# Mutating a minibinder against an RlpA-like protein

The target was the RlpA-like protein double-psi beta-barrel domain-containing protein from Xylariales.

Target sequence: MQSFTKIALAIAATAGLVSAAPATSPVALESRQTMTGDLTYYAPGLGACGVYNSESDAIVALSWQLFDQYTPNGNPNLNSLCGRQIQINLGGNSAVVTVEDRCQGCQPNDLDVPVGVFSQLADPNVGRTQMTWSWI

Starting binder sequence: QSPQELLKHAFEVMLSAAEKGYDVKHMQPSPSLAEFMTPEVQEAFEKLQSMSLEEMKEFAEKLEKSDDIFEALQ

Structure prediction before any mutation:
Amino acid sequence: MQSFTKIALAIAATAGLVSAAPATSPVALESRQTMTGDLTYYAPGLGACGVYNSESDAIVALSWQLFDQYTPNGNPNLNSLCGRQIQINLGGNSAVVTVEDRCQGCQPNDLDVPVGVFSQLADPNVGRTQMTWSWI
Amino acid sequence: QSPQELLKHAFEVMLSAAEKGYDVKHMQPSPSLAEFMTPEVQEAFEKLQSMSLEEMKEFAEKLEKSDDIFEALQ
Repeated sequence: MQSFTKIALAIAATAGLVSAAPATSPVALESRQTMTGDLTYYAPGLGACGVYNSESDAIVALSWQLFDQYTPNGNPNLNSLCGRQIQINLGGNSAVVTVEDRCQGCQPNDLDVPVGVFSQLADPNVGRTQMTWSWI
Repeated sequence: QSPQELLKHAFEVMLSAAEKGYDVKHMQPSPSLAEFMTPEVQEAFEKLQSMSLEEMKEFAEKLEKSDDIFEALQ
């Protein structure tokens, strides 16, 4: 016989004083640049960043040309791009994905994503299609 | 990391994606599988991705009985 209307407690948010000016960083400078390339999809597994991924994960494989510039001592798991995010735009759709892998067959600005990500942006039947992306 | 294991993994991902309604016909090989892409491996990959969902389910049962994905594809 317990039927309680939950009381929504309206908590007035105390406005904190925020005075920090935004710092310019290398990532922030890169995020102003929009890259154009081809988008494809693949079946992920153990990726170059050392993390196992599945077709439903919001991840991306970057071209080997871009990825390898940041691979220290030949160990891709230590690549500083691992875990960074990009936004992909295609038509009126977008997706935010995390760098977890390396694409050997890509041109420099191409992206390879799981089919779940691809499907948010385009019909998988097109196979390969142009898109734009930027660092976030 | 044998081509055998990589193909079995690719198939598992294809089946999972197909069960969710995704089209896998144009799926690219993973970077690891691409390193082992002989004509035999490529033919196997293409056969797997051309299957309908029902064919994939039937093949998954066949693969449980066989350890050799190349034999199962015969």

All structures and effects on binding described here were computed rather than measured, and they may be mistaken.

1. S16Y/A17K/K25V was predicted to impair binding greatly relative to the starting design. In the binder's first helix, S16 had hydrogen-bonded to target E55, while A17 only grazed target E55 and V115; K25, in the following loop, grazed target Y41. The mutant could not be placed reliably on the target. Larger helix side chains may have crowded the interface, but no single change could be blamed. The starting sequence remained the working design.

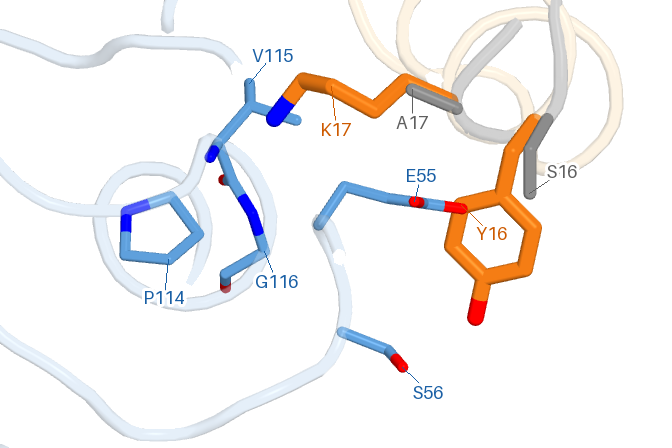
S16Y and A17K are overlaid on the earlier pose near target E55 and V115, with old side chains gray, new ones orange and target residues blue. Dashes in these pictures mark polar contacts in a single prediction; some don't hold up in repeat predictions, and the text doesn't count them.

2. With E12K/Q28R/S30N, predicted affinity was much higher. Binder loop residue Q28 had rested against target T40 and Y41, pairing its backbone with that of Y41. R28 extended this pairing to target A43, packed against Y42, hydrogen-bonded to T40 and formed a salt bridge with D112, although it also came near the positive target R128. At binder position 30, serine's glancing contact gave way to asparagine packing against target Y42 and P44 and hydrogen-bonding to the A43 backbone. Helix position 12 made no lasting contact in either form, and binder V13 lost its packing against target E55. The loop changes probably supplied the gain, with arginine offering the reach and charge to engage an aspartate. This mutant became the working design.

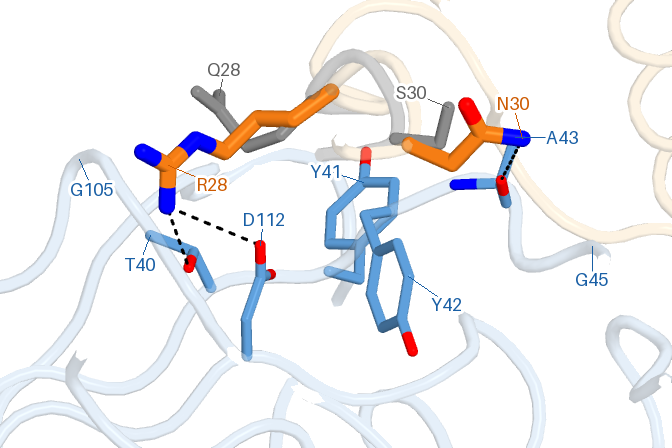
Q28R and S30N are shown with target T40, Y41, Y42, A43 and D112.

3. H26W/R28V/N30V lowered predicted affinity sharply and was set aside. Binder loop residue H26 had lain against target Y41, N125 and G127 and hydrogen-bonded to the N125 backbone. No dependable bound structure emerged for the mutant. Valine could reproduce neither the salt bridge of binder R28 nor the polar side chain of N30, and tryptophan may have been too large for the histidine's place.

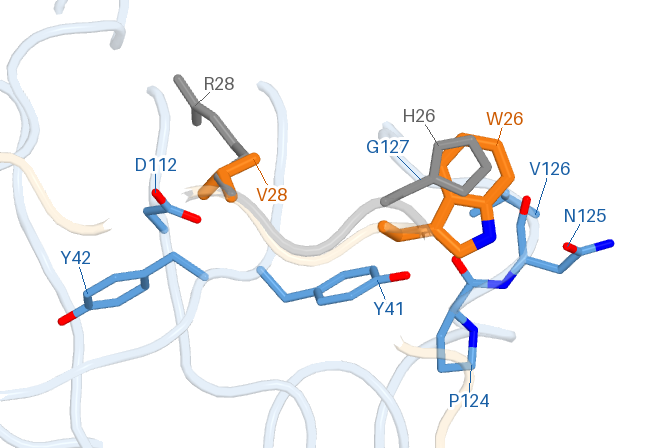
R28V and H26W are laid onto the earlier pose beside target Y41, D112, N125 and G127.

4. Predicted affinity was much lower for H9M/K20L, both in the first helix. Binder H9 had hydrogen-bonded to target Y52 and the P44 backbone and packed against G45 and Y52; methionine kept only the packing against Y52. Binder K20 had formed a salt bridge with target E55, whereas leucine found no stable partner. Trading polar interactions for hydrophobic side chains was the likely cost, and neither change was kept.

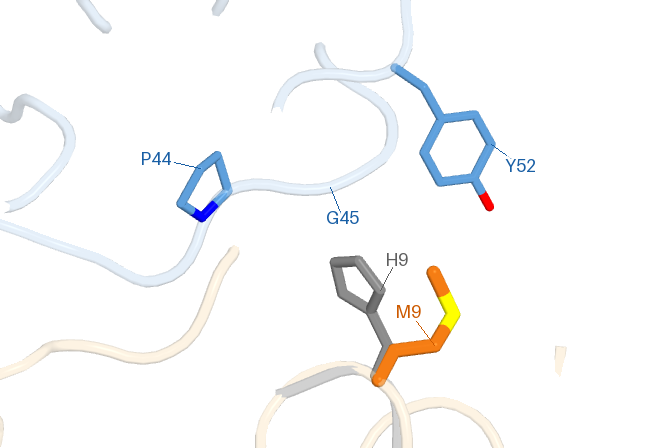
H9M is shown with target P44, G45 and Y52.

5. Q4E/P31M was predicted to improve binding. Position 4, in the binder's first helix, had no steady contact before or after. In the second helix, P31 had rested against target Y42, and M31 lay against target R102 instead, while binder N30 lost its packing against target P44. A long, flexible methionine may suit the aliphatic part of an arginine, though its effect was not separated from that of Q4E. Both changes entered the working design.

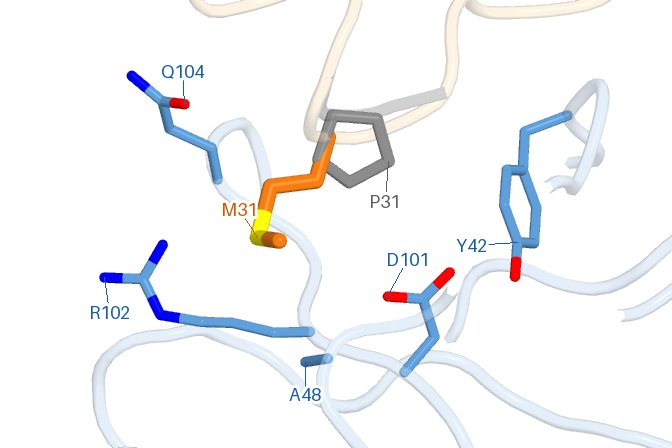
P31M is shown with target Y42, D101 and R102.

6. Y22M/R28Q brought a large drop in predicted affinity and was not retained. Binder loop residue Y22 had covered target V115, G116 and S119. Methionine kept V115 and reached target Y41, F118 and P124, pairing backbones with P124. Binder Q28 still touched target D112 but lacked the salt bridge, as well as the hydrogen bonds to target T40, A43 and G105. Binder S16 and K20 also lost their bonds to target E55. New packing, including that of binder H26 against target R128, apparently could not make up for these polar losses.

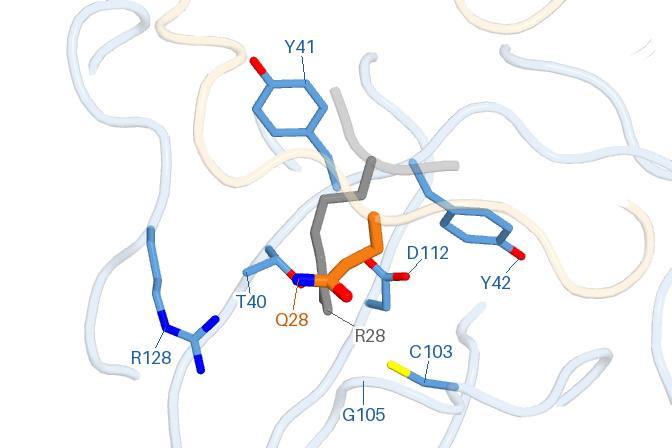
R28Q is shown among target T40, Y41, G105, D112 and R128.

7. M27W/N30W/E35S was predicted to impair binding severely. In the binder loop, M27 had nestled among target Y41, Y42, A43 and V115, and N30 had lain against Y42. Binder E35, in the second helix, had only brushed target Q104. The mutant's placement was too uncertain to interpret, although rigid tryptophans plausibly overfilled the space along the loop. The working design was unchanged.

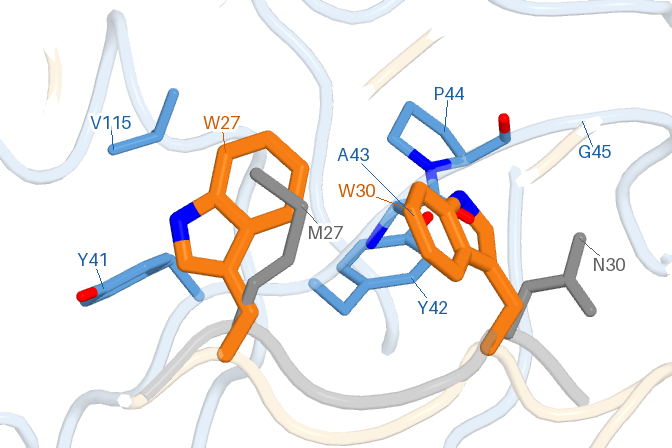
M27W and N30W are superimposed on the earlier pose near target Y41, Y42, A43 and V115.

8. For H9M/V13R, predicted affinity was lower. Binder M9 made no lasting contact, giving up histidine's hydrogen bonds to target P44 and Y52. One helical turn along, V13 had packed against target A43 and E55; arginine kept A43 and hydrogen-bonded to the P44 backbone. Binder R28 lost its packing against target Y42 and its backbone bond to A43. The new bond from R13 may have partly replaced the one from H9, but the mutant was not carried forward.

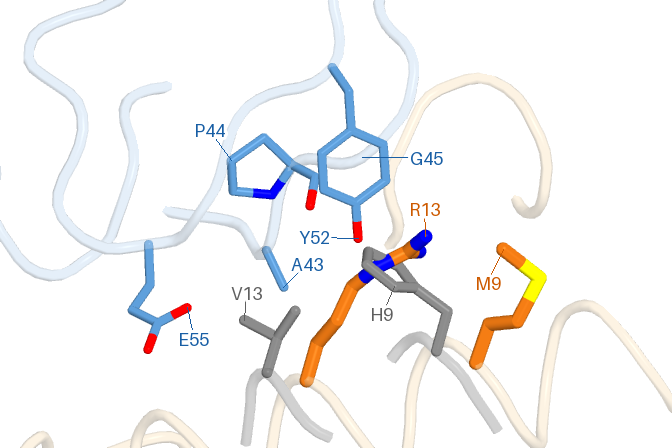
V13R and H9M are shown with target A43, P44, Y52 and E55.

9. Y22I/H26L gave a much lower predicted affinity and was discarded. Binder Y22 had packed against the target helix bearing V115 and S119, and binder H26 had both packed against and hydrogen-bonded to target Y41 and N125. No trustworthy bound arrangement was found for the mutant. Branched aliphatic side chains may be poor substitutes for flat rings with polar groups in this loop.

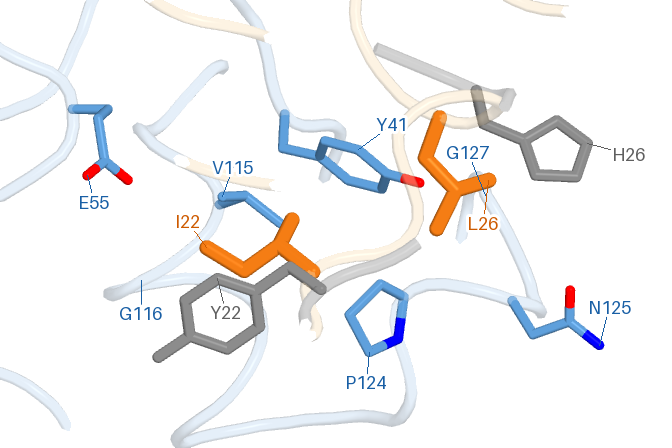
H26L and Y22I are overlaid on the earlier pose with target Y41, V115, G116 and N125.

10. K12Q/R28Q/N30P was predicted to impair binding greatly, so the working design stood. Binder position 12 still had no steady partner. Q28 preserved the backbone pairing with target Y41 and A43 but lost the salt bridge to D112 and the hydrogen bonds to T40 and G105. Binder P30 packed against target A43 in place of Y42, and binder M31 gained packing against target Y42, C103 and D112. As in mutant 6, the result suggested that arginine's side chain mattered, though R28Q was never tested alone.

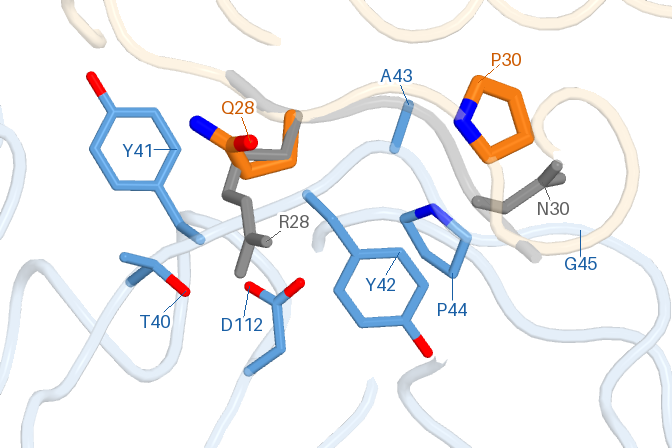
R28Q and N30P are shown with target T40, Y42, A43 and D112.

11. Predicted affinity fell steeply with R28Y/N30L, and neither loop change was kept. The mutant had no reliable position on the target, so its contacts were unknown. Tyrosine lacks the charge that had paired binder R28 with target D112, and leucine removed a polar amide beside target Y42. Either could have contributed.

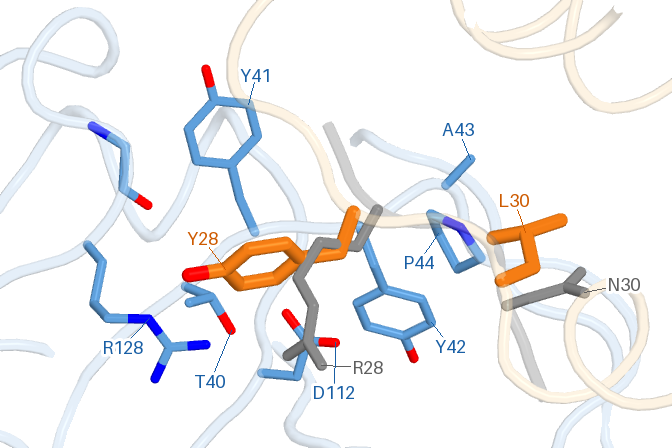
R28Y and N30L are laid onto the earlier pose near target T40, Y42, D112 and R128.

12. A10V/N30L had a much lower predicted affinity and was dropped. In the binder's first helix, valine at position 10 merely skimmed target A43, as alanine had. In the loop, L30 packed against target Y42, as asparagine had. The contacts did not explain the loss.

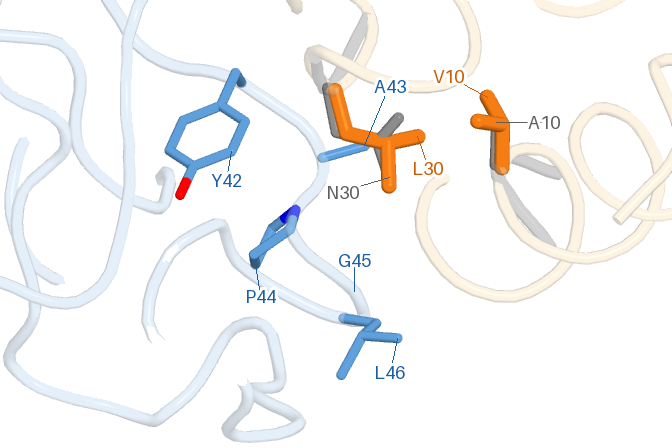
N30L and A10V are shown with target Y42, A43 and P44.

13. K20E/H26Y was predicted to impair binding. Reversing the charge at binder position 20 removed the salt bridge to target E55 and left no stable contact. Binder Y26 retained histidine's packing and its backbone hydrogen bond to target Y41, but not the bond to the N125 backbone. Binder D23 also lost its backbone hydrogen bond to target Y41. Another aromatic ring thus seemed to fit at position 26, and the missing polar interactions probably explained the decline. The working design was retained.

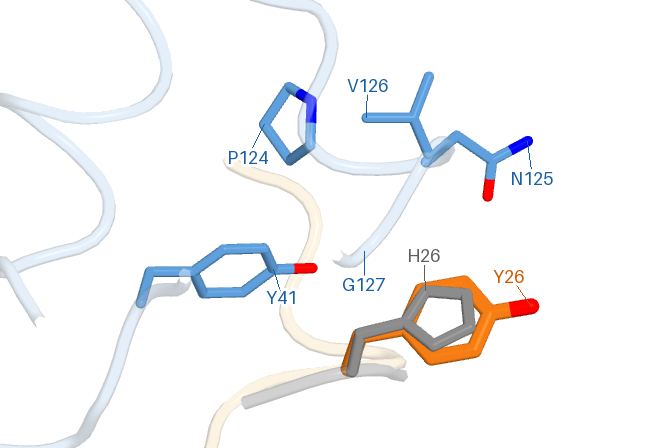
H26Y is shown with target Y41, N125 and G127.

14. With H9L/V13H/M31Y, predicted affinity was far lower. Binder L9 touched target Y52 but could not supply histidine's hydrogen bonds. Binder H13 exchanged valine's contact with target E55 for packing against P44 and S54 and a hydrogen bond to the P44 backbone. Binder Y31 lay against target R102, as methionine had. As in mutant 8, reaching target P44 from position 13 did not rescue a mutant lacking H9, and the changes were rejected.

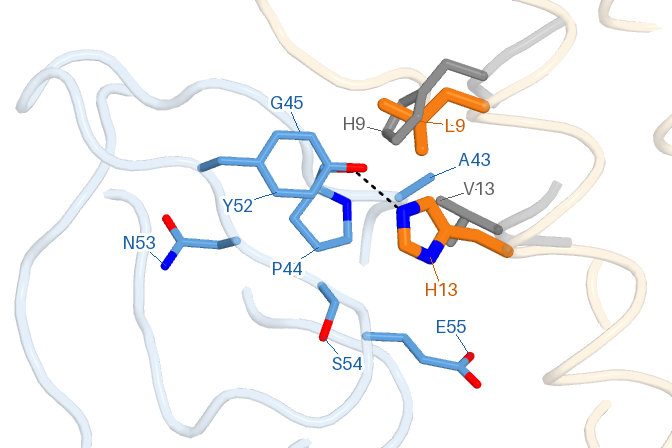
V13H and H9L are shown with target P44, Y52, S54 and E55.

15. V13S/Y22S was predicted to impair binding strongly and was not adopted. Binder S13 kept contact with target A43 but not E55, and binder S22 kept target V115 but not G116 or S119. The hydrogen bond from binder S16 to target E55 also disappeared. The small serines probably covered too little of the surface that valine and tyrosine had occupied.

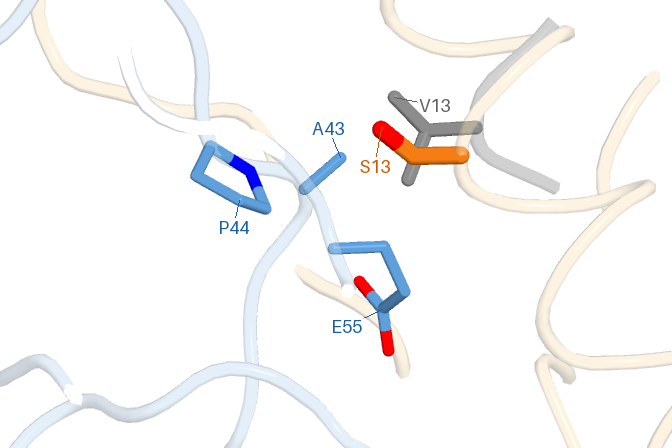
V13S is shown with target A43, P44 and E55.

16. V13S/N30H/M31G lowered predicted affinity. Binder S13 made only glancing contacts, and G31 had no side chain to lay against target R102. Binder H30 kept the packing against target Y42, added P44 and G45, and hydrogen-bonded to D101 and the L46 backbone. These additions may have offset part of the lost packing, but histidine's own effect was not isolated, and the mutant was set aside.

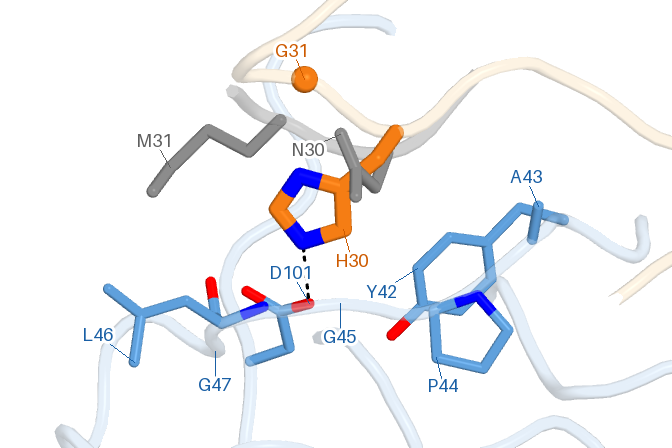
N30H and M31G are shown with target Y42, P44, L46 and D101.

The best design overall was mutant 5, carrying Q4E/E12K/Q28R/S30N/P31M. Its predicted affinity was much higher than that of the starting design, and its interface was modelled with confidence.

Final binder sequence: QSPEELLKHAFKVMLSAAEKGYDVKHMRPNMSLAEFMTPEVQEAFEKLQSMSLEEMKEFAEKLEKSDDIFEALQ

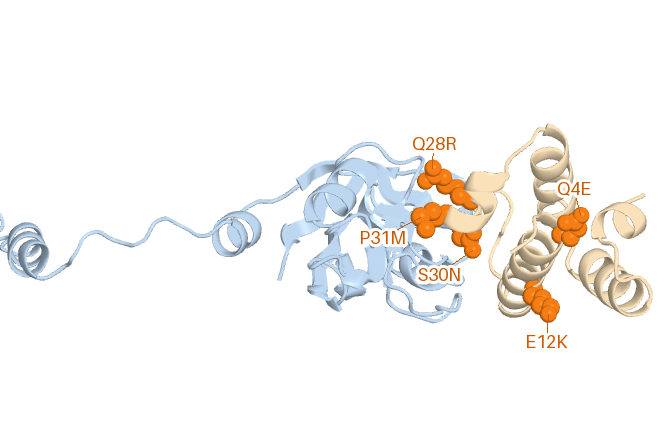
The final complex is shown with the target pale blue, the binder pale orange and the side chains that differ from the start as orange spheres.

Because every mutant combined changes, the preferences at single positions are inferences. The predictions favored a binder loop that paired its backbone with target Y41 and A43, with arginine at position 28 reaching target D112. Around it, they favored binder Y22 against the target's V115 helix, H26 against target Y41 and N125, a flexible M27 among target Y41 to A43 and V115, a polar N30 on target Y42, and M31 on target R102. In the first helix, they favored a hydrogen-bonding H9 beside target P44 and Y52, a compact hydrophobic V13 on target A43, and S16 and a positive K20 to engage target E55. They disfavored mutants that traded these polar side chains for hydrophobic ones, removed the positive charge at binder position 20 or 28, put tryptophans in the loop, or reduced packing residues to serine or glycine.